# Editing an antibody Fv against a UBA domain-containing protein

The target was a UBA domain-containing protein from Spermatophyta, possibly a single domain of it: MVTPLLSHPTLFLSRSNEPPKQLYASQLSRLQEMGFFDTQENVIALITTSGNVHAAVERLLGNSDQ

The starting Fv, with its heavy chain (HC) and light chain (LC) each numbered sequentially, was: VH: QVQLQQPGAELVKPGASVRLSCKASGYTLTSYSFYWVRQRPGQGLQSIGGINTETGVTNFNERFKTKATLTVDKSSSIAYLQLNSLTSEDSAVYYCTRWEFGTRDTLVSYWGQGTLVTVSA VL: DIQMTQTTSSLSASLGDRVTISCRASQDIYKFVNWYQQKPDGTVKLLIYYASRLQSGVSSRFSGSGSGTDYSLTIKNLEQEDIATYFCQQIESAPRTFGGGTKLEIK

This is the structural model for those sequences.
Amino acid sequence: MVTPLLSHPTLFLSRSNEPPKQLYASQLSRLQEMGFFDTQENVIALITTSGNVHAAVERLLGNSDQ
Amino acid sequence: QVQLQQPGAELVKPGASVRLSCKASGYTLTSYSFYWVRQRPGQGLQSIGGINTETGVTNFNERFKTKATLTVDKSSSIAYLQLNSLTSEDSAVYYCTRWEFGTRDTLVSYWGQGTLVTVSA
Amino acid sequence: DIQMTQTTSSLSASLGDRVTISCRASQDIYKFVNWYQQKPDGTVKLLIYYASRLQSGVSSRFSGSGSGTDYSLTIKNLEQEDIATYFCQQIESAPRTFGGGTKLEIK
């Protein structure tokens, strides 16, 4: 039985088990300076966008939830 | 309701220091940053800097890096701006402002009424 | 520091007009621009954030647009209450910086 690989098909050269808050520390600081103060939501947005701050902001501003 | 309360005026002598206060009151989610803005008579708004209330980290407009010190008393919800070595060029209205993280489709900004600082011999 | 330039320092227009106020950043700010209204009594109000998003409670006569380094605020159907000075502010990087302001007067 072949165990499927984790969702990371690309080779990582960095510390792979670092917590997301440490991995994205600089991006989190930038999001806070921009006015996004919910750390949990910020971490999720950064994970989803692979650390791209501007893409994370687009996600955080999101669709209107009318 | 969230309010930012500032003293109305301060009269100080050249060369002195002054510490301006900004008290946040009312029910709200925890705010993470206070920002300070200066407006000299007949002129536009100048950003001084801000302080993150959670971490204490500050940022300053280059012009104010040696002029200003920002602190916060988190337990009382008071932010402070200290201005040093005052000259007549420091005579201005000083506003504090706070940003509140709201829902995803709003970013709420609160402004104090401003403190008029007059530097006069 | 990122510089914000509002080349028009004052505008004069008539009631019912449409006006556009421009703001240019010294580098790309990725739509991280706010627009503020300062009434003659000194009261400051956020109108627009993230270049084009209308703040809650602000009239839909106000709109914002732009990208990159060039941004604008448009006010349609000018009313007497729109007499104010309008400021752009970038929040892309610390320290936050304002444009010089554009004073709007009604003829």

All structures and outcomes here are model predictions, and none was tested experimentally.

## CDR-L2 and the heavy-chain CDR3

Computationally, the binder carrying LC Y50W bound unfavorably compared with the running best, the starting Fv. In CDR-L2, Y50 had rested against the target's helical V57, E58 and L61 and hydrogen-bonded to E58. The variant could not be placed reliably. Tryptophan is larger and lacks the hydroxyl, so it may have disturbed both the fit and the bond.

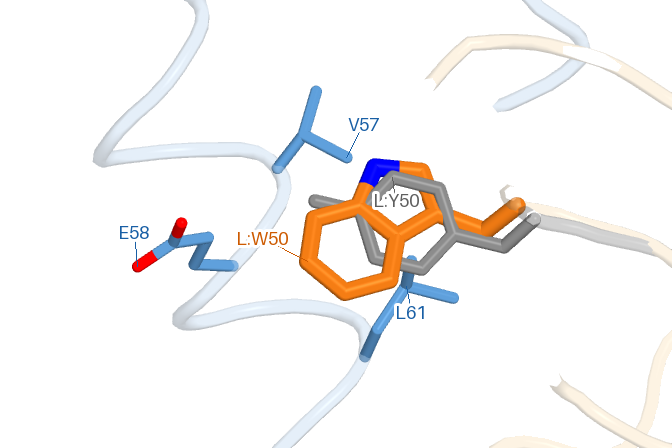
LC Y50W beside target V57, E58 and L61, with the old side chain gray, the new one orange and target residues blue. Here and below, any dashes link polar atoms that lie close in one sampled model; some don't hold up in repeat predictions, and the text doesn't count them.

As a result of HC S109D, predicted affinity roughly held. Neither serine nor aspartate at this CDR-H3 position kept in contact with the target, so the added charge had no evident partner. A hydrogen bond appeared elsewhere, between HC N52 and target Q32, without clear benefit. The edit was not kept.

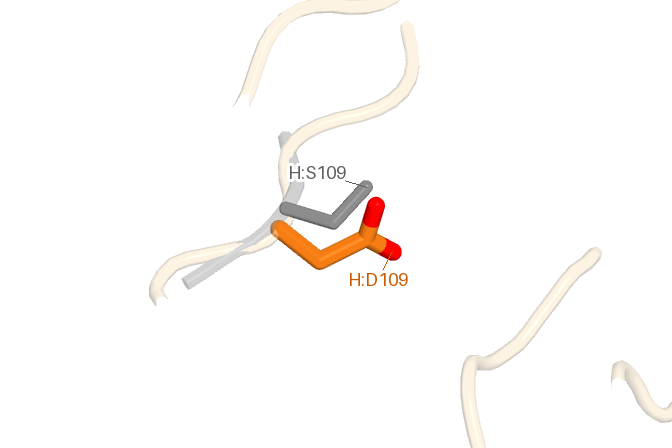
HC S109D, with no target residue close enough to draw.

## The aromatic contacts

What LC Y30N/F32H/R53L produced was weaker predicted binding. In CDR-L1, Y30 had leaned on target H54, and F32 on target M34, H54 and V57. In CDR-L2, R53 had lain against target L61 and hydrogen-bonded to its backbone. The edits reduced nonpolar surface in CDR-L1 and removed a side-chain donor in CDR-L2, but without a dependable pose none could be singled out.

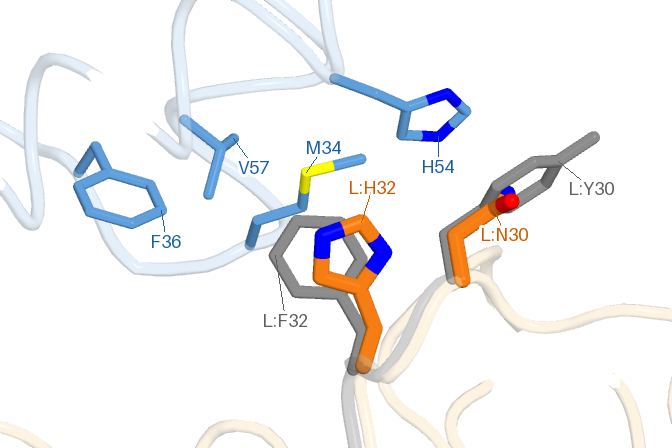
LC F32H and Y30N laid onto the earlier design's pose, near target M34, F36, H54 and V57.

What happened to modelled binding with HC Y32F was that it went up. This CDR-H1 residue sat against F37, in a target loop, both before and after. The contacts did not explain the gain, though a ring without a hydroxyl may be easier to bury beside another nonpolar ring. This design became the running best.

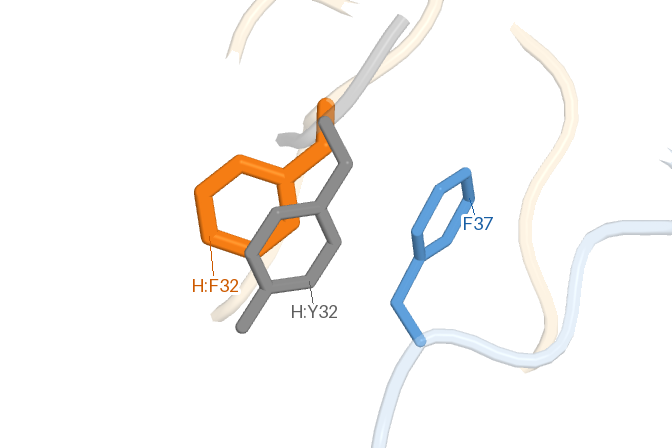
HC Y32F next to target F37.

Our model estimated that HC D105E with LC Y30M/Y49W greatly diminished binding. HC D105 in CDR-H3 and LC Y49 in the framework had made no lasting target contact, whereas LC Y30 had met target H54. No trustworthy pose emerged. Trading that flat ring for a flexible methionine may have hurt, but so might a bulky tryptophan next to LC Y50.

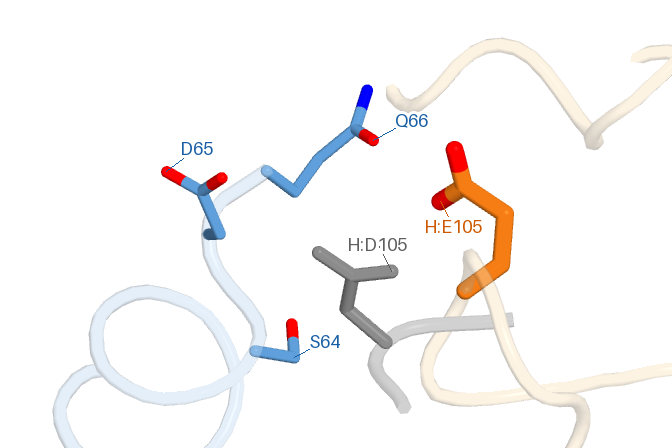
HC D105E laid onto the earlier design's pose, near target S64, D65 and Q66.

## Contacts with the target's backbone

With HC T55Y and LC R53W/R96T in place, the binder was predicted to underperform the running best by a wide margin. HC T55 in CDR-H2 had only grazed target Q32. LC R53 and, in CDR-L3, R96 had hydrogen-bonded to the backbone of target L61 and E33, respectively. Arginine's long reach and multiple donors suit backbone carbonyls, so losing both plausibly mattered, although the new pose was too uncertain to tell.

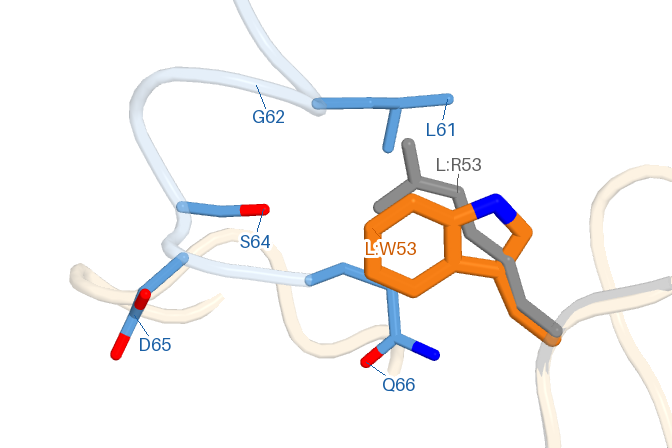
LC R53W laid onto the earlier design's pose, near target L61, G62, S64, D65 and Q66.

Computationally, the binder carrying LC R96W alone bound unfavorably compared with the running best. Tryptophan still lay against target E33, but the hydrogen bond to that residue's backbone was gone. This suggested that bulk could not replace a well-aimed donor here. Arginine's positive charge may also have suited the neighborhood of a glutamate.

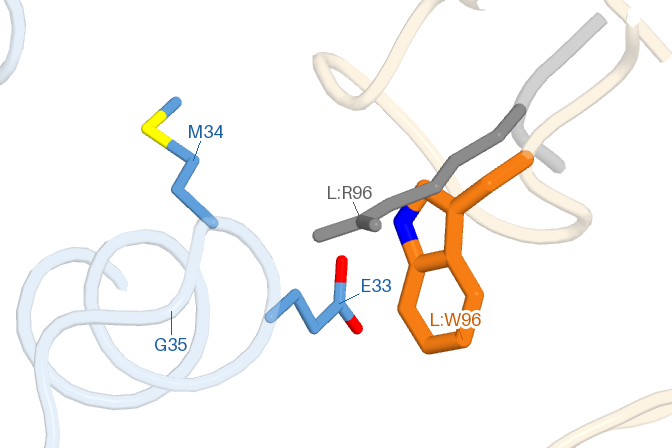
LC R96W beside target E33, M34 and G35.

## Around target R30, H54 and E58

As a result of HC D105L with LC Y50W, predicted affinity decreased. HC D105 had had no steady target partner, while LC Y50 had engaged target V57, E58 and L61. The variant's position on the target was unresolved. Since Y50W had already been unfavorable alone, it was the likelier cause, and little could be learned about the leucine.

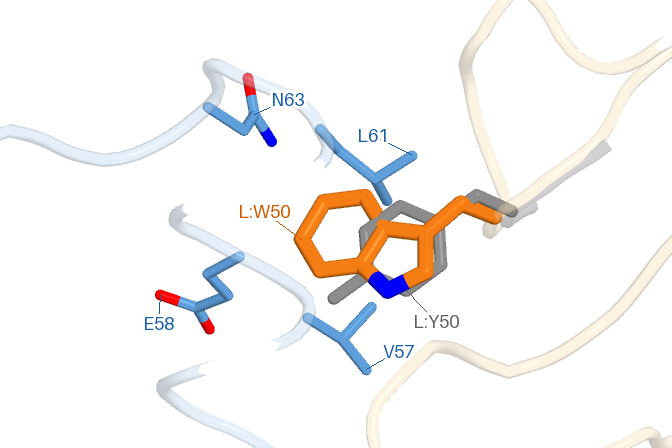
LC Y50W near target V57, E58, L61 and N63.

What LC Y30R/K31P/L54F produced was much weaker predicted binding. LC Y30 had contacted target H54, LC K31 had formed a salt bridge with target E58, and LC L54 in CDR-L2 had made no stable contact. Proline cannot supply that charge and restricts the backbone, so it may have reshaped CDR-L1. With no reliable pose and several edits together, this remained an inference.

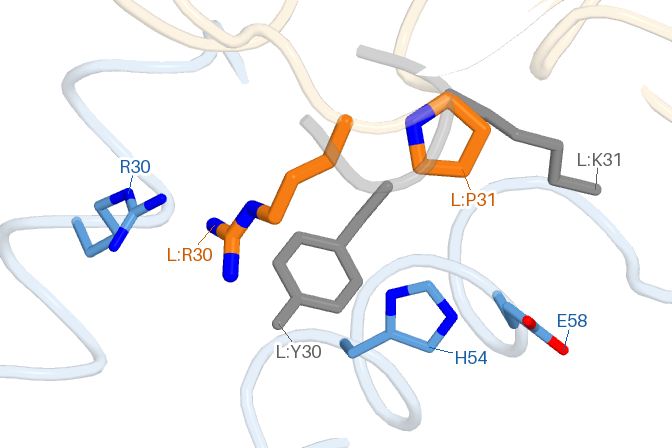
LC Y30R and K31P near target R30, H54 and E58.

What happened to modelled binding with HC F32H and LC E92V was that it fell steeply. HC F32 had sat against target F37. LC E92 in CDR-L3 had made a salt bridge with target R30 and a hydrogen bond with target H54. Valine's side chain can form neither, and histidine is a more polar partner for an aromatic ring. The pose was uncertain, and either edit could have been responsible.

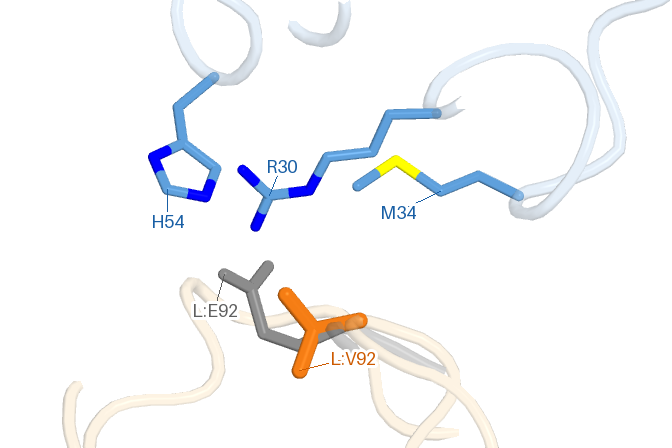
LC E92V laid onto the earlier design's pose, near target R30, M34 and H54.

## The CDR3 loops and target M34

Our model estimated that HC D105G with LC S93R boosted binding. Neither original residue had held a target contact. Afterwards, HC G105 brushed target L60 and L61, while LC R93 in CDR-L3 lay close to target R30, a pairing of like charges that would ordinarily repel. Removing an acidic side chain may have let CDR-H3 settle nearer the leucines, but neither edit was tried alone. Both joined the running best.

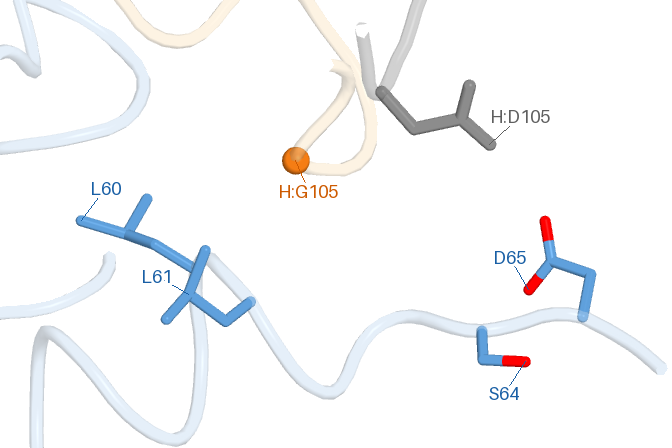
HC D105G near target L60, L61, S64 and D65.

With HC T103R and LC F32L/I91F in place, the binder was predicted to outbind the running best. LC L32 kept the contact with target M34 but gave up those with H54 and V57. In CDR-L3, F91 pressed against M34, which isoleucine had only skimmed. HC W99 also settled against M34, losing a hydrogen bond to its backbone. Position 103 in CDR-H3 had no steady contact before or after.

The smaller leucine may have made room for the new ring, giving the target's methionine a better nonpolar enclosure. Credit could not be divided among the edits, and all were carried into the running best.

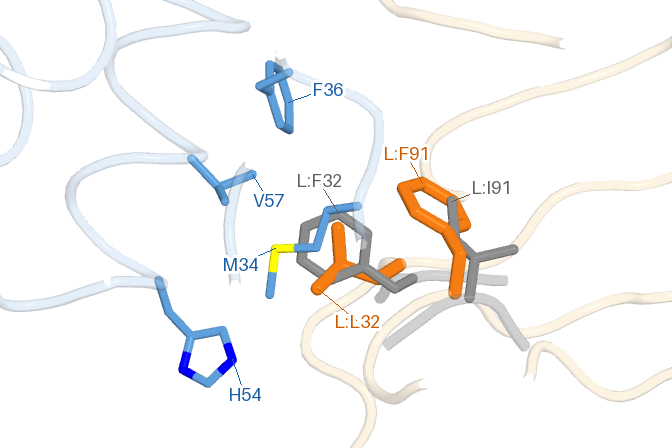
LC F32L and I91F around target M34, F36, H54 and V57.

Computationally, the binder carrying HC Y35W/R104I and LC A94L bound comparably to the running best. HC position 35 in CDR-H1 still just reached target E33, and LC position 94 in CDR-L3 still rested on it. In CDR-H3, I104 lightly touched target L60 as well as L61, which arginine had grazed. HC F101 gained contact with target M34, and HC R103 a salt bridge with target E41. The extra contacts brought no clear net gain, and the edits were not kept.

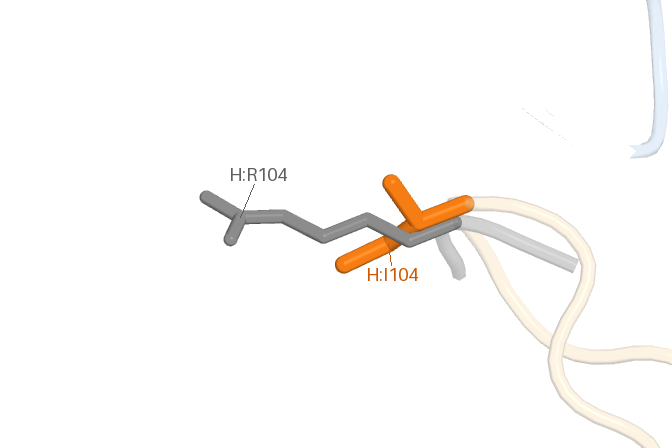
HC R104I, with no target residue close enough to draw.

As a result of HC F101V with LC L32Q, predicted affinity dropped sharply. In CDR-H3, F101 had covered target G35, F36 and L61 and made a backbone-to-backbone hydrogen bond with G35. Valine retained only the F36 and L61 contacts. LC Q32 touched target M34 and V57, putting a polar amide among nonpolar groups.

Elsewhere, HC E100 lost contact with target F37, and both LC K31 and Y50 lost their bonds to target E58, although LC R96 gained one to the target's M34 backbone. Such scattered changes suggested a shift of the whole interface, which either edit might have caused.

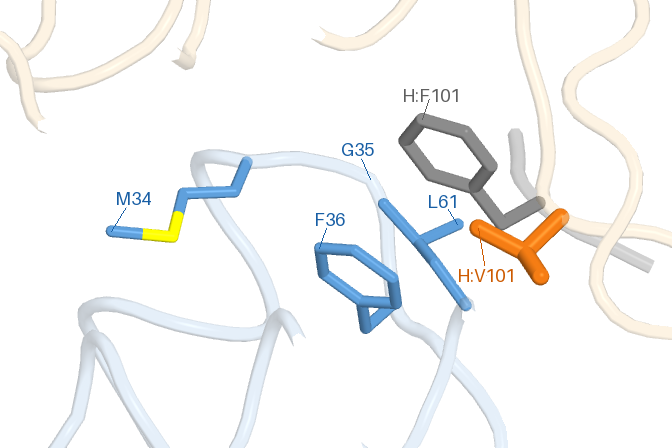
HC F101V beside target M34, G35, F36 and L61.

What HC T55S/W99D produced was essentially unaltered predicted binding. HC position 55 had no steady contact in either form. In CDR-H3, W99 had rested on target M34, whereas aspartate only skimmed M34, G35 and F37. Meanwhile, HC Y35 gained contact with target E33 and a hydrogen bond to its backbone, and HC N52 bonded to target Q32. These gains may have offset the lost ring. The running best stayed as it was.

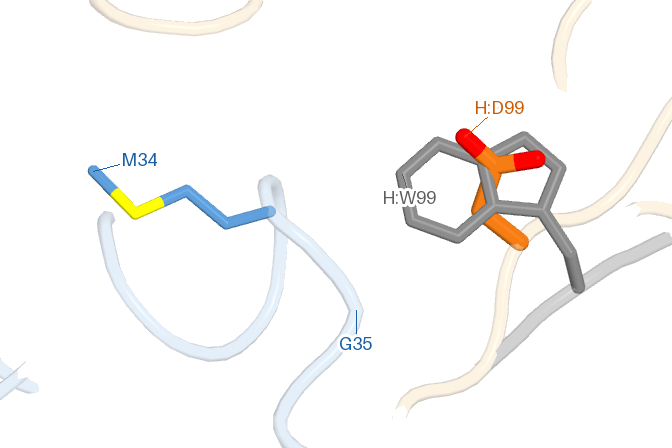
HC W99D near target M34 and G35.

## CDR-L2 and target E58

What happened to modelled binding with LC Y50Q was that it went far down. Glutamine preserved the hydrogen bond to target E58, added one to target N63 and still met target L61. However, tyrosine's close fit against target V57 and E58 was lost, as was the salt bridge from LC K31 to E58. Together with Y50W, this suggested that neither hydrogen bonding nor aromatic bulk was enough, and that tyrosine's particular shape mattered.

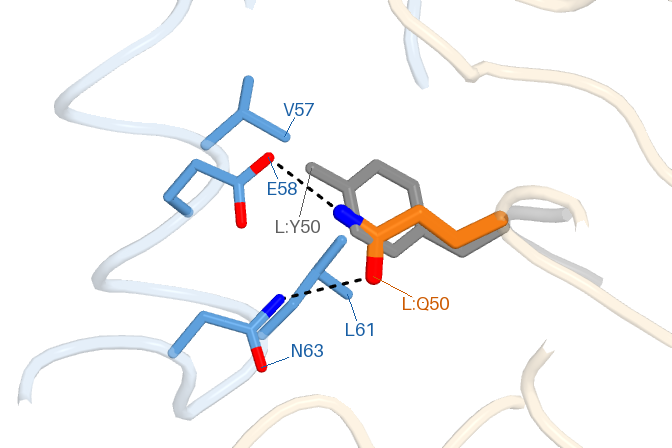
LC Y50Q near target V57, E58, L61 and N63.

## What the target wants from a binder

The best design overall carried HC Y32F/T103R/D105G and LC F32L/I91F/S93R. It was predicted to bind far better than the starting Fv, with moderate confidence in the modelled interface.

Its sequence was: VH: QVQLQQPGAELVKPGASVRLSCKASGYTLTSFSFYWVRQRPGQGLQSIGGINTETGVTNFNERFKTKATLTVDKSSSIAYLQLNSLTSEDSAVYYCTRWEFGRRGTLVSYWGQGTLVTVSA VL: DIQMTQTTSSLSASLGDRVTISCRASQDIYKLVNWYQQKPDGTVKLLIYYASRLQSGVSSRFSGSGSGTDYSLTIKNLEQEDIATYFCQQFERAPRTFGGGTKLEIK

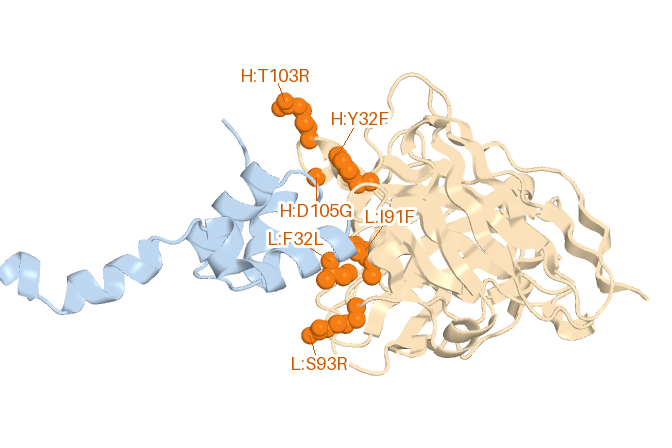
The whole final complex, with the target pale blue, the binder pale orange and side chains that differ from the start as orange spheres.

The predictions favored nonpolar side chains around the target's M34 to F37 stretch: phenylalanine at HC 32 against F37, HC F101 over G35 and F36, and LC L32 with F91 around M34. HC W99 also met M34 but appeared replaceable.

Around that patch, they favored keeping specific polar partners: LC Y50 and K31 for target E58, LC E92 for target R30 and H54, and LC R96 and R53 for the backbone of target E33 and L61. LC Y30 supplied a ring against target H54. Among these positions, only LC 50 and 96 were edited alone, so the case for the others was less direct.

The predictions argued against tryptophan or glutamine at LC 50, tryptophan at LC 96, and combinations that shrank the central nonpolar side chains or removed the charged partners around them. Additional contacts at the margins did not reliably improve predicted binding.